The target, a FimD/PapC C-terminal domain-containing protein from Gammaproteobacteria: MKFETDQRRPFQLRAQRADGAPLPFGAEVKDENDRSVGFVGQASVLYLRAEQPPTALTVQLRDGRCHIAKPTLALDASPGVCR

The starting nanobody, numbered sequentially rather than by an antibody scheme: QVQLVESGGGPVEAGGSLRLSCAASGRTDSLFAMAWFRQAPGKEREFLSVLFWAFGYTSIADSVKGRFTMSRDPAKITVYLQMNGLKPEDTAVYYCAANLAGSWAAVDDEDDVDDWGQGTQVTVSS

Computed backbone of the complex, before any changes:
């Protein structure tokens, strides 16, 4: 068995907290099924890899989590809002 | 717990290169990220780079961008820091760090690191 083959598709989007602040660098991002699909990169860009486009995202924070419903998975869209 | 063992440090002349290694062992199935930090004498620990293990993505701190690169060998569960164009101000103890899935908020904050290596000394002479 080989772990070098990655069948997940890449997605990226900008995101921010409800108050407009950036998300924490490196925070874990999960999909609607609580599966780890990515992380928060520099400039609050979410880098995702999933077999199917996520329909909702949860960002893990030190004191809890926030949610992005129905994200547009594109860098050139308005930032997703994590509430 | 993940055990981390750094190697590859040592003396080097200014302008030279070194490659540091950090091998991970133990409960590596929950590795989320591995990172490099350094601490120069009398200074606070400084974040240098991170690799997000399951995603293969790396990010390098601006202070060393263009000179340092991070990579991995998944078969050996090992990360590397390639350091080029070394300067005397790069003299420090270099630490490998690991963050596990589900337990933290920021990869560049030493207070959020789950496991540390013991460090390897890099000494850059003029």
């Amino acid at each position: 068995m080989k772990f070098e083959t990655d069948q997940r598709r890449p997605f990226q989007l900008r995101a921010q907290r409800a108050d407009g602040a950036p998300l924490p660098f490196g925070a874990e991002v999960k999909d609607e099924n609580d599966r780890s699909v990515g992380f928060v990169g520099q400039a609050s860009v979410l880098y995702l890899r999933a077999e199917q486009p996520p329909t909702a995202l949860t960002v893990q924070l030190r004191d809890g989590r926030c949610h992005i419903a129905k994200p547009t998975l594109a860098l050139d869209a308005s930032p997703g809002v994590c509430r | 717990q993940v055990q981390l063992v750094e190697s590859g440090g040592g003396p080097v002349e200014a302008g030279g290169s070194l490659r540091l290694s950090c091998a991970a062992s133990g409960r590596t199935d929950s590795l989320f990220a591995m990172a490099w930090f350094r601490q120069a004498p009398g200074k606070e620990r400084e974040f240098l780079s991170v690799l997000f293990w399951a995603f293969g993505y790396t990010s390098i701190a601006d202070s060393v961008k263009g000179r340092f690169t991070m990579s991995r060998d998944p078969a050996k569960i090992t990360v590397y820091l390639q350091m080029n164009g070394l300067k005397p101000e790069d003299t420090a103890v270099y630490y490998c760090a690991a963050n596990l899935a589900g337990s933290w908020a920021a990869v560049d904050d030493e207070d959020d690191v789950d496991d540390w290596g013991q460090g390897t000394q890099v000494t850059v002479s003029s």

The site is a patch of target strands and loops. The binder's CDR2 lies against target Gly26, Phe39 and their neighbors, while CDR3 reaches target Phe25, Glu28 and Arg62. All structures here are computed, so every effect on binding is a prediction, not a measurement. Each design is built from and compared with the best so far, called the reference.

## Design 1: positions 52 and 55

F52W/F55Y leaves predicted binding about unchanged. Trp52 keeps the packing on target Gly26 and Phe39 and also reaches Phe25. Tyr55 hydrogen-bonds to target Ser36 and the backbone from Ser36 to Gly38, but no longer touches Arg49. The new contacts bring no net gain, so the starting nanobody remains the reference.

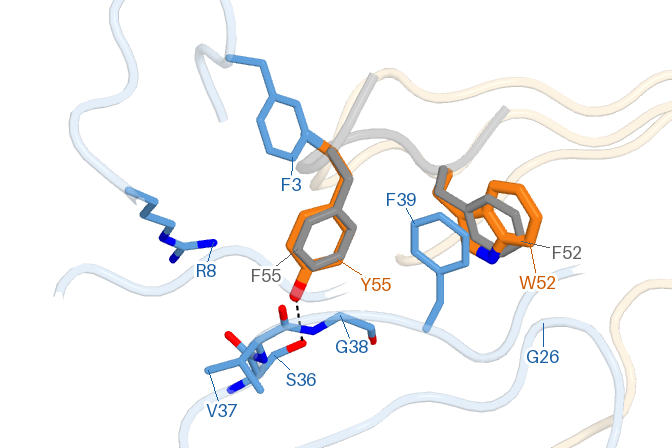
F52W/F55Y near target Gly26 and Ser36 through Phe39, with old side chains gray, new ones orange and target residues blue. These views use one predicted model apiece and draw its polar contacts as dashes; the description keeps to bonds found in a majority of the models.

## Design 2: positions 32 and 54

F32V/A54R is a far poorer predicted binder, with no reliable pose. In the reference, Phe32 rests on target Glu28 and the Ala54 backbone hydrogen-bonds to target Arg8. This pair alone cannot show which edit is responsible.

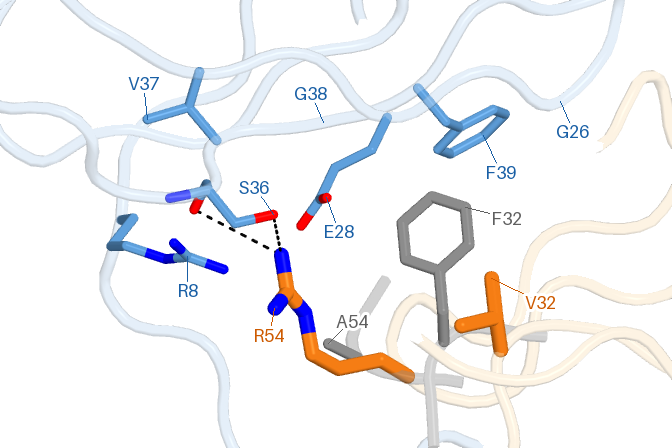
F32V/A54R with target Arg8, Glu28 and Phe39.

## Design 3: positions 57 and 110

Y57H/E110P gives a far better predicted binder and becomes the reference. His57 lies against target Phe39 and Tyr47, just as tyrosine did, and neither residue at binder position 110 holds a steady contact. Proline may stiffen CDR3, but the contacts do not explain the gain.

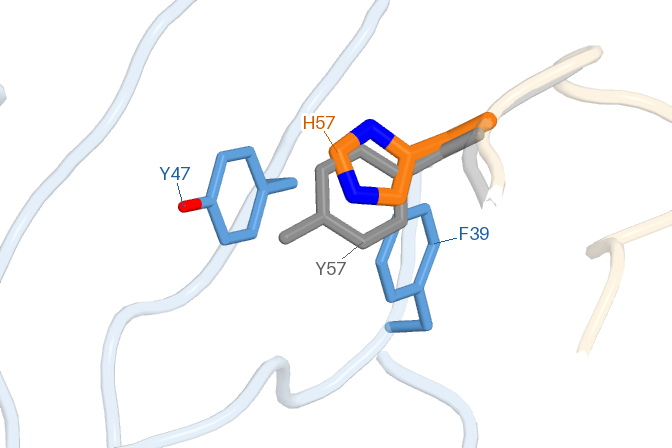
Y57H beside target Phe39 and Tyr47.

## Design 4: positions 58 and 104

T58V/W104F is a better predicted binder, and both edits carry forward. In the reference, Trp104 packs against target Leu61 and Arg62. The smaller Phe104 also reaches target Pro24 and Gln60, suggesting a closer fit. Binder position 58 has no lasting contact either way, though it could contribute indirectly.

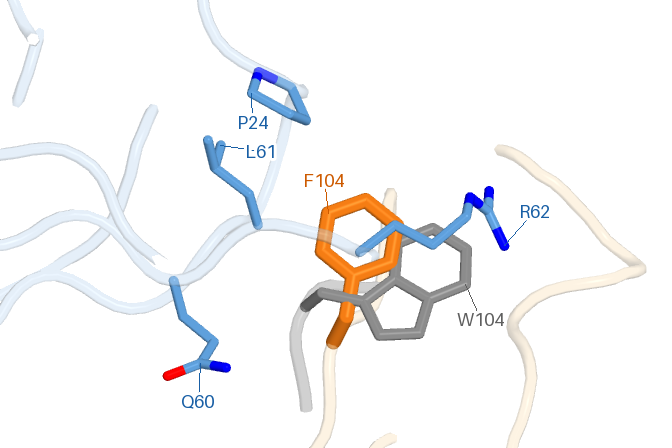
W104F among target Pro24, Gln60, Leu61 and Arg62.

## Design 5: positions 59 and 104

S59R/F104K makes a much poorer predicted binder. Arg59 adds a hydrogen bond to target Gln42, but Lys104 gives up the ring's packing and only grazes target Arg62, a like charge. Binder Phe52 gains contact with target Phe25, while binder Phe47 loses it and Val107 loses its backbone bond there.

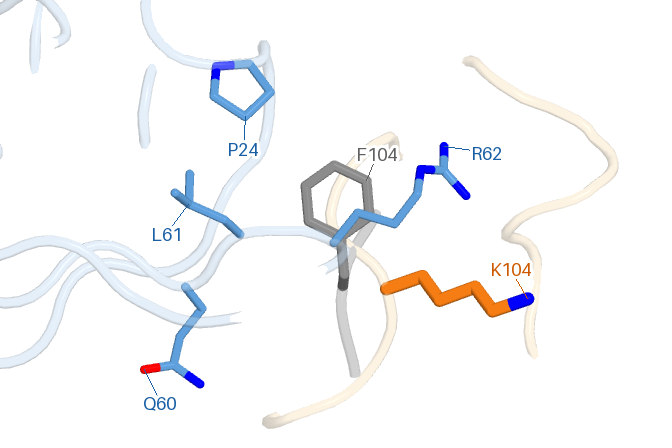
F104K near target Pro24, Gln60, Leu61 and Arg62.

## Design 6: positions 54 and 104

A54R/F104V is a better predicted binder and the new reference. Val104 trades ring packing for hydrogen bonds to target Glu28, including backbone to backbone. New backbone bonds also link binder Ser103 to target Glu28, Gly102 to target Lys30, and Ile60 to target Gln42. A small branched residue may let CDR3 settle along the target strand.

Arg54 keeps alanine's backbone bond to target Arg8. Its tolerance here points toward F32V as the problem in design 2.

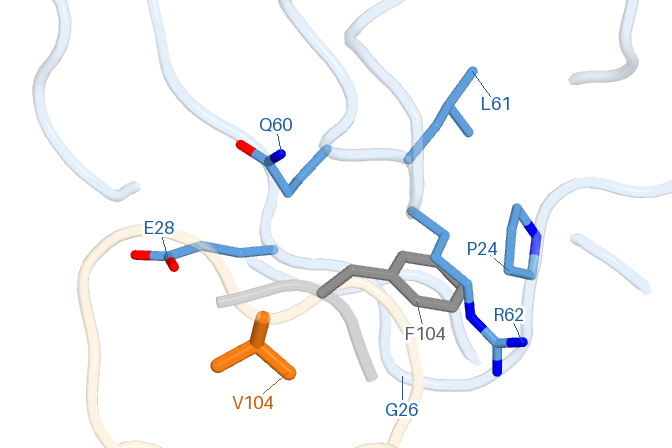
F104V with target Pro24, Glu28, Gln60 and Arg62.

## Design 7: positions 52 and 112

F52D/D112A yields a far poorer predicted binder that cannot be placed confidently. It removes both Phe52's ring from target Gly26 and Phe39 and Asp112's salt bridge to target Arg62. Either loss could matter, so the reference stays.

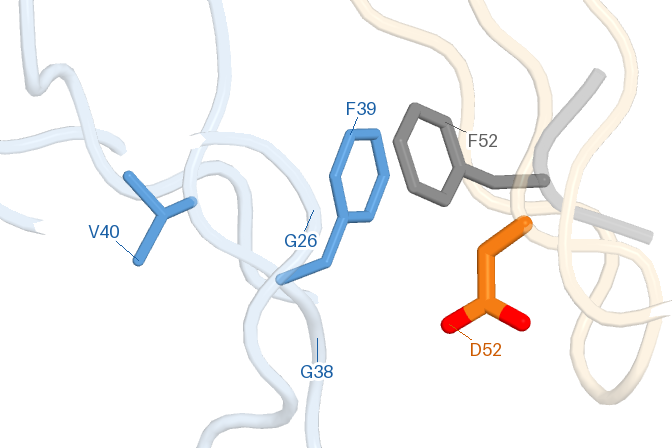
F52D beside target Gly26 and Phe39.

## Design 8: positions 102 and 108

With G102R/D108F, the design is a much poorer predicted binder. Arg102 keeps the backbone bond to target Glu28, but glycine's bond to target Lys30 gives way to a close approach of positive charges. Phe108 only brushes target Phe25, where aspartate packed. Binder Ile60 and Ser103 also lose their backbone bonds.

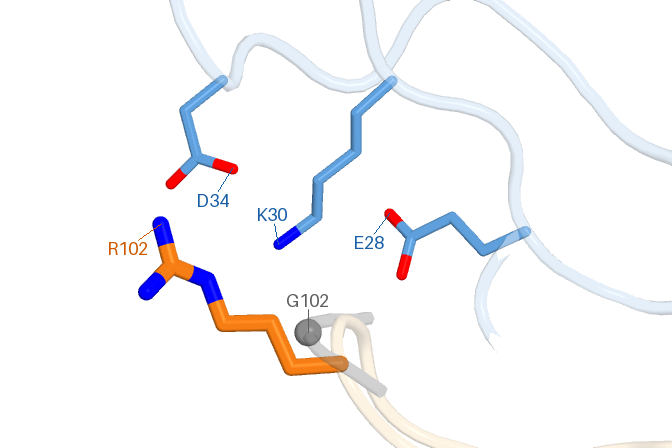
G102R near target Glu28, Lys30 and Asp34.

## Design 9: positions 102 and 107

G102N/V107S is a poorer predicted binder. Asn102 still bonds to target Glu28 and Lys30. Ser107 keeps the backbone pairing with target Phe25 and adds a bond to the Gly26 backbone, but lacks valine's packing on Phe25. Polar contacts may be a weak substitute for covering that ring.

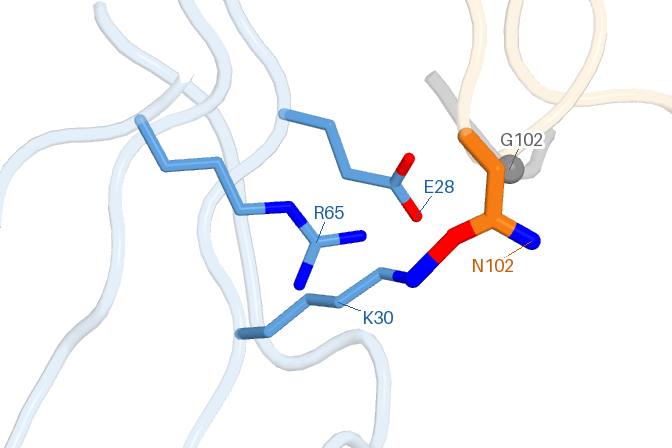
G102N near target Glu28 and Lys30.

## Design 10: positions 106 and 108

A106V/D108E produces a far poorer predicted binder. Ala106 skims the target from Pro24 to Ala27, whereas Val106 packs against target Arg62. Glu108 still rests on target Phe25, but binder Ser103 leaves target Gln60. The added bulk may displace the loop.

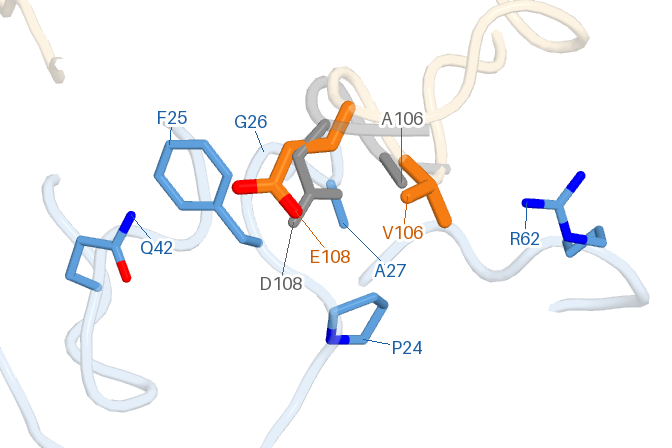
A106V/D108E with target Pro24 through Ala27 and Arg62.

## Design 11: positions 32 and 104

F32Y/V104Y is a poorer predicted binder. Tyr32 stays on target Glu28 and bonds to the Gly26 backbone, but loses the reference's contact with Phe39. Tyr104 returns to the patch Phe104 occupied, around target Leu61 and Arg62, and the backbone bonds gained in design 6 disappear. The loop appears to revert to its earlier arrangement.

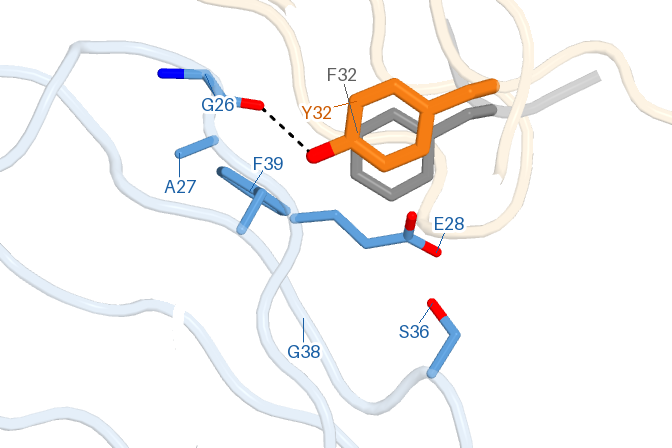
F32Y among target Gly26, Glu28 and Phe39.

## Design 12: positions 102 and 103

G102A/S103I gives a much poorer predicted binder. Ala102 holds target Glu28 but not Lys30, and Ile103 loses serine's contacts with target Glu28 and Gln60. The unedited Val104 also lets go of target Glu28, suggesting that this stretch needs small or flexible residues to lie against the strand.

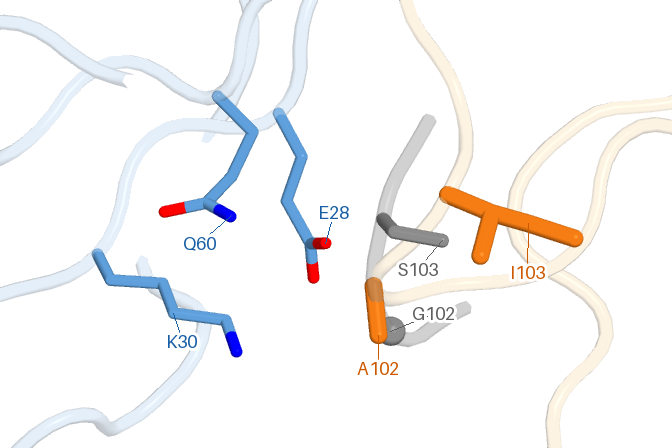
G102A/S103I near target Glu28, Lys30 and Gln60.

## Design 13: positions 59 and 109

S59G/D109L is neither a better nor a poorer predicted binder, and the reference is kept. Gly59 loses serine's packing on target Phe25 and Gln42, and Leu109 replaces a salt bridge to target Arg62 with a glancing touch. Both contacts seem dispensable, perhaps because binder Asp112 also pairs with that arginine.

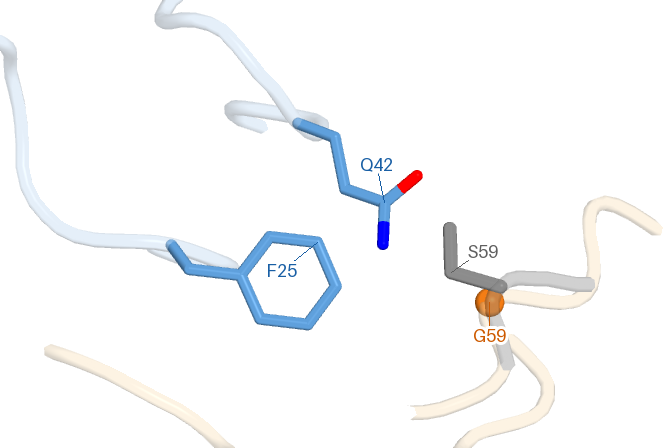
S59G beside target Phe25 and Gln42.

## Design 14: positions 55 and 109

F55A/D109P is a far poorer predicted binder, and its placement is uncertain. Alanine lacks the ring that covers target Val37, Gly38, Phe39 and Arg49. Since design 13 tolerates losing Asp109's salt bridge, the missing ring is a likely cause, though proline could also distort CDR3.

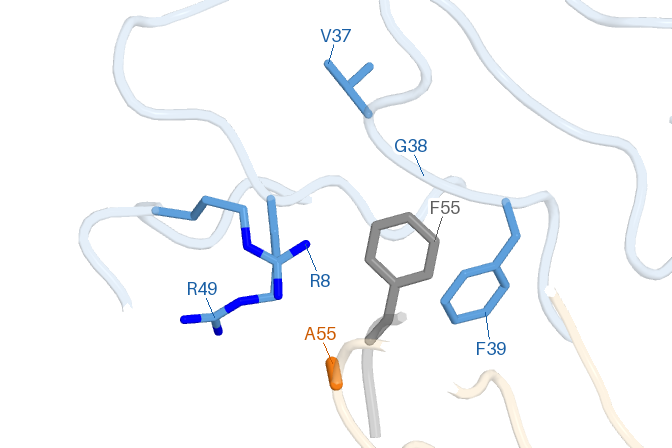
F55A, laid onto the earlier design's pose, with target Val37 through Phe39 and Arg49.

## Design 15: positions 52 and 112

F52E/D112S makes a much poorer predicted binder, with no dependable pose. As in design 7, an acid replaces the ring on target Gly26 and Phe39, and a salt bridge to target Arg62 is removed. The two effects remain inseparable.

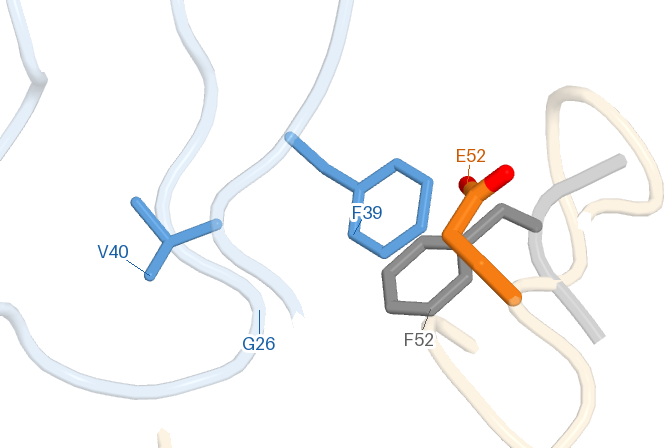
F52E near target Gly26 and Phe39.

## Design 16: positions 54 and 104

R54D/V104T is about as good a predicted binder as the reference, which stays. Despite the charge reversal, Asp54 keeps the backbone bond to target Arg8. Thr104, shaped like valine, preserves the backbone pairing with target Glu28. The bonds that binder Ile60, Gly102 and Ser103 gained in design 6 vanish, so they appear less important than that pairing.

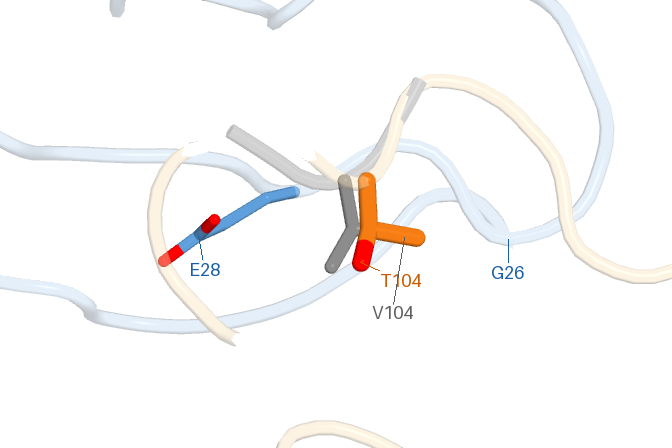
V104T beside target Gly26 and Glu28.

## Design 17: positions 104 and 107

V104I/V107L is a far poorer predicted binder. Ile104 leaves target Glu28 and packs against Arg62. Leu107 retains its backbone bond to target Phe25 but no longer packs on that residue. Each edit adds just one carbon, suggesting a tight fit at one or both positions.

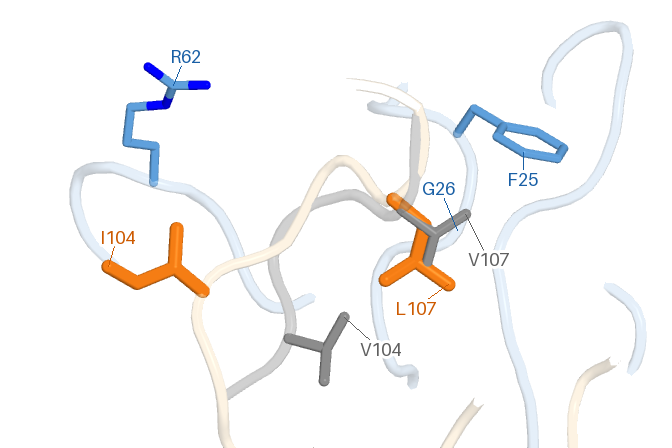
V104I/V107L with target Phe25, Gly26 and Arg62, the old binder laid onto the new pose.

## Design 18: positions 101 and 102

A101L/G102R gives a much poorer predicted binder. Leu101, like alanine, only skims target Glu28, and now brushes Ser36 too. Arg102 forms a salt bridge with target Asp34 but again crowds the positive Lys30, while binder Ser103 loses its bond to target Glu28. The new ion pair apparently cannot offset the disruption.

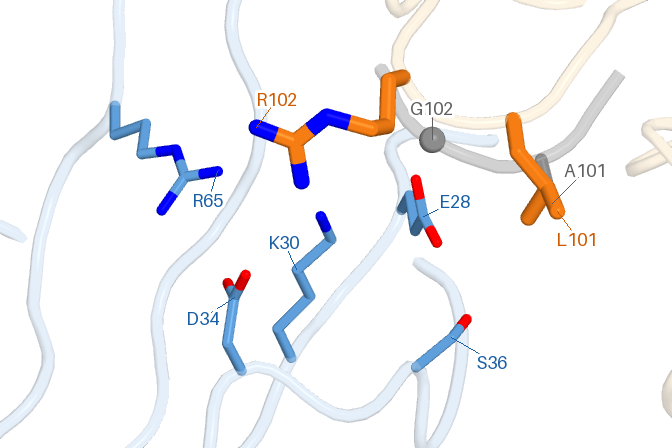
A101L/G102R near target Glu28, Lys30, Asp34 and Ser36.

## What the target wants

Design 6 is the best overall, carrying A54R/Y57H/T58V/W104V/E110P. It is a far better predicted binder than the starting nanobody, with a confidently modeled interface.

Its sequence: QVQLVESGGGPVEAGGSLRLSCAASGRTDSLFAMAWFRQAPGKEREFLSVLFWRFGHVSIADSVKGRFTMSRDPAKITVYLQMNGLKPEDTAVYYCAANLAGSVAAVDDPDDVDDWGQGTQVTVSS

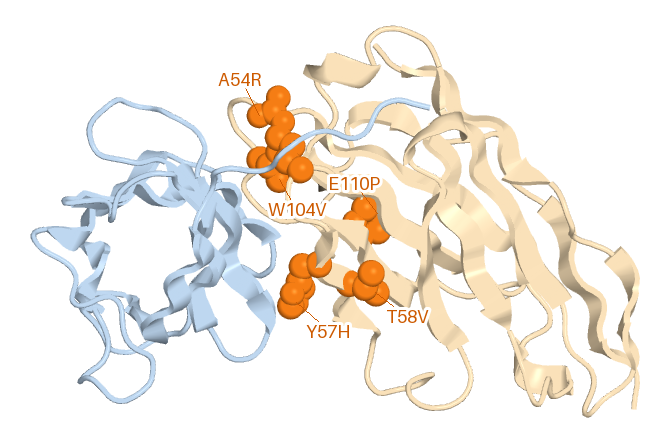
The final complex, with the target pale blue, the binder pale orange and side chains that differ from the start as orange spheres.

The predictions favor aromatic rings at binder positions 32, 52 and 55, covering the target around Gly26, Glu28 and Phe39. His57 and Pro110 are favored as a pair, and Val58 accompanies a gain without being tested alone. In CDR3, the models prefer Gly102, Ser103 and a small branched residue at 104, valine or threonine, whose backbone pairs with target Glu28. They also favor Ala106, Val107 and Asp108 beside target Phe25, and Asp112 facing target Arg62. Binder positions 54, 59 and 109 look more forgiving.

Because edits come in pairs, most single-position preferences are inferences. The predictions argue against replacing those aromatic rings with small or acidic residues, bringing positive charge near target Lys30 or Arg62, and adding bulk to the CDR3 stretch that follows the target's backbone.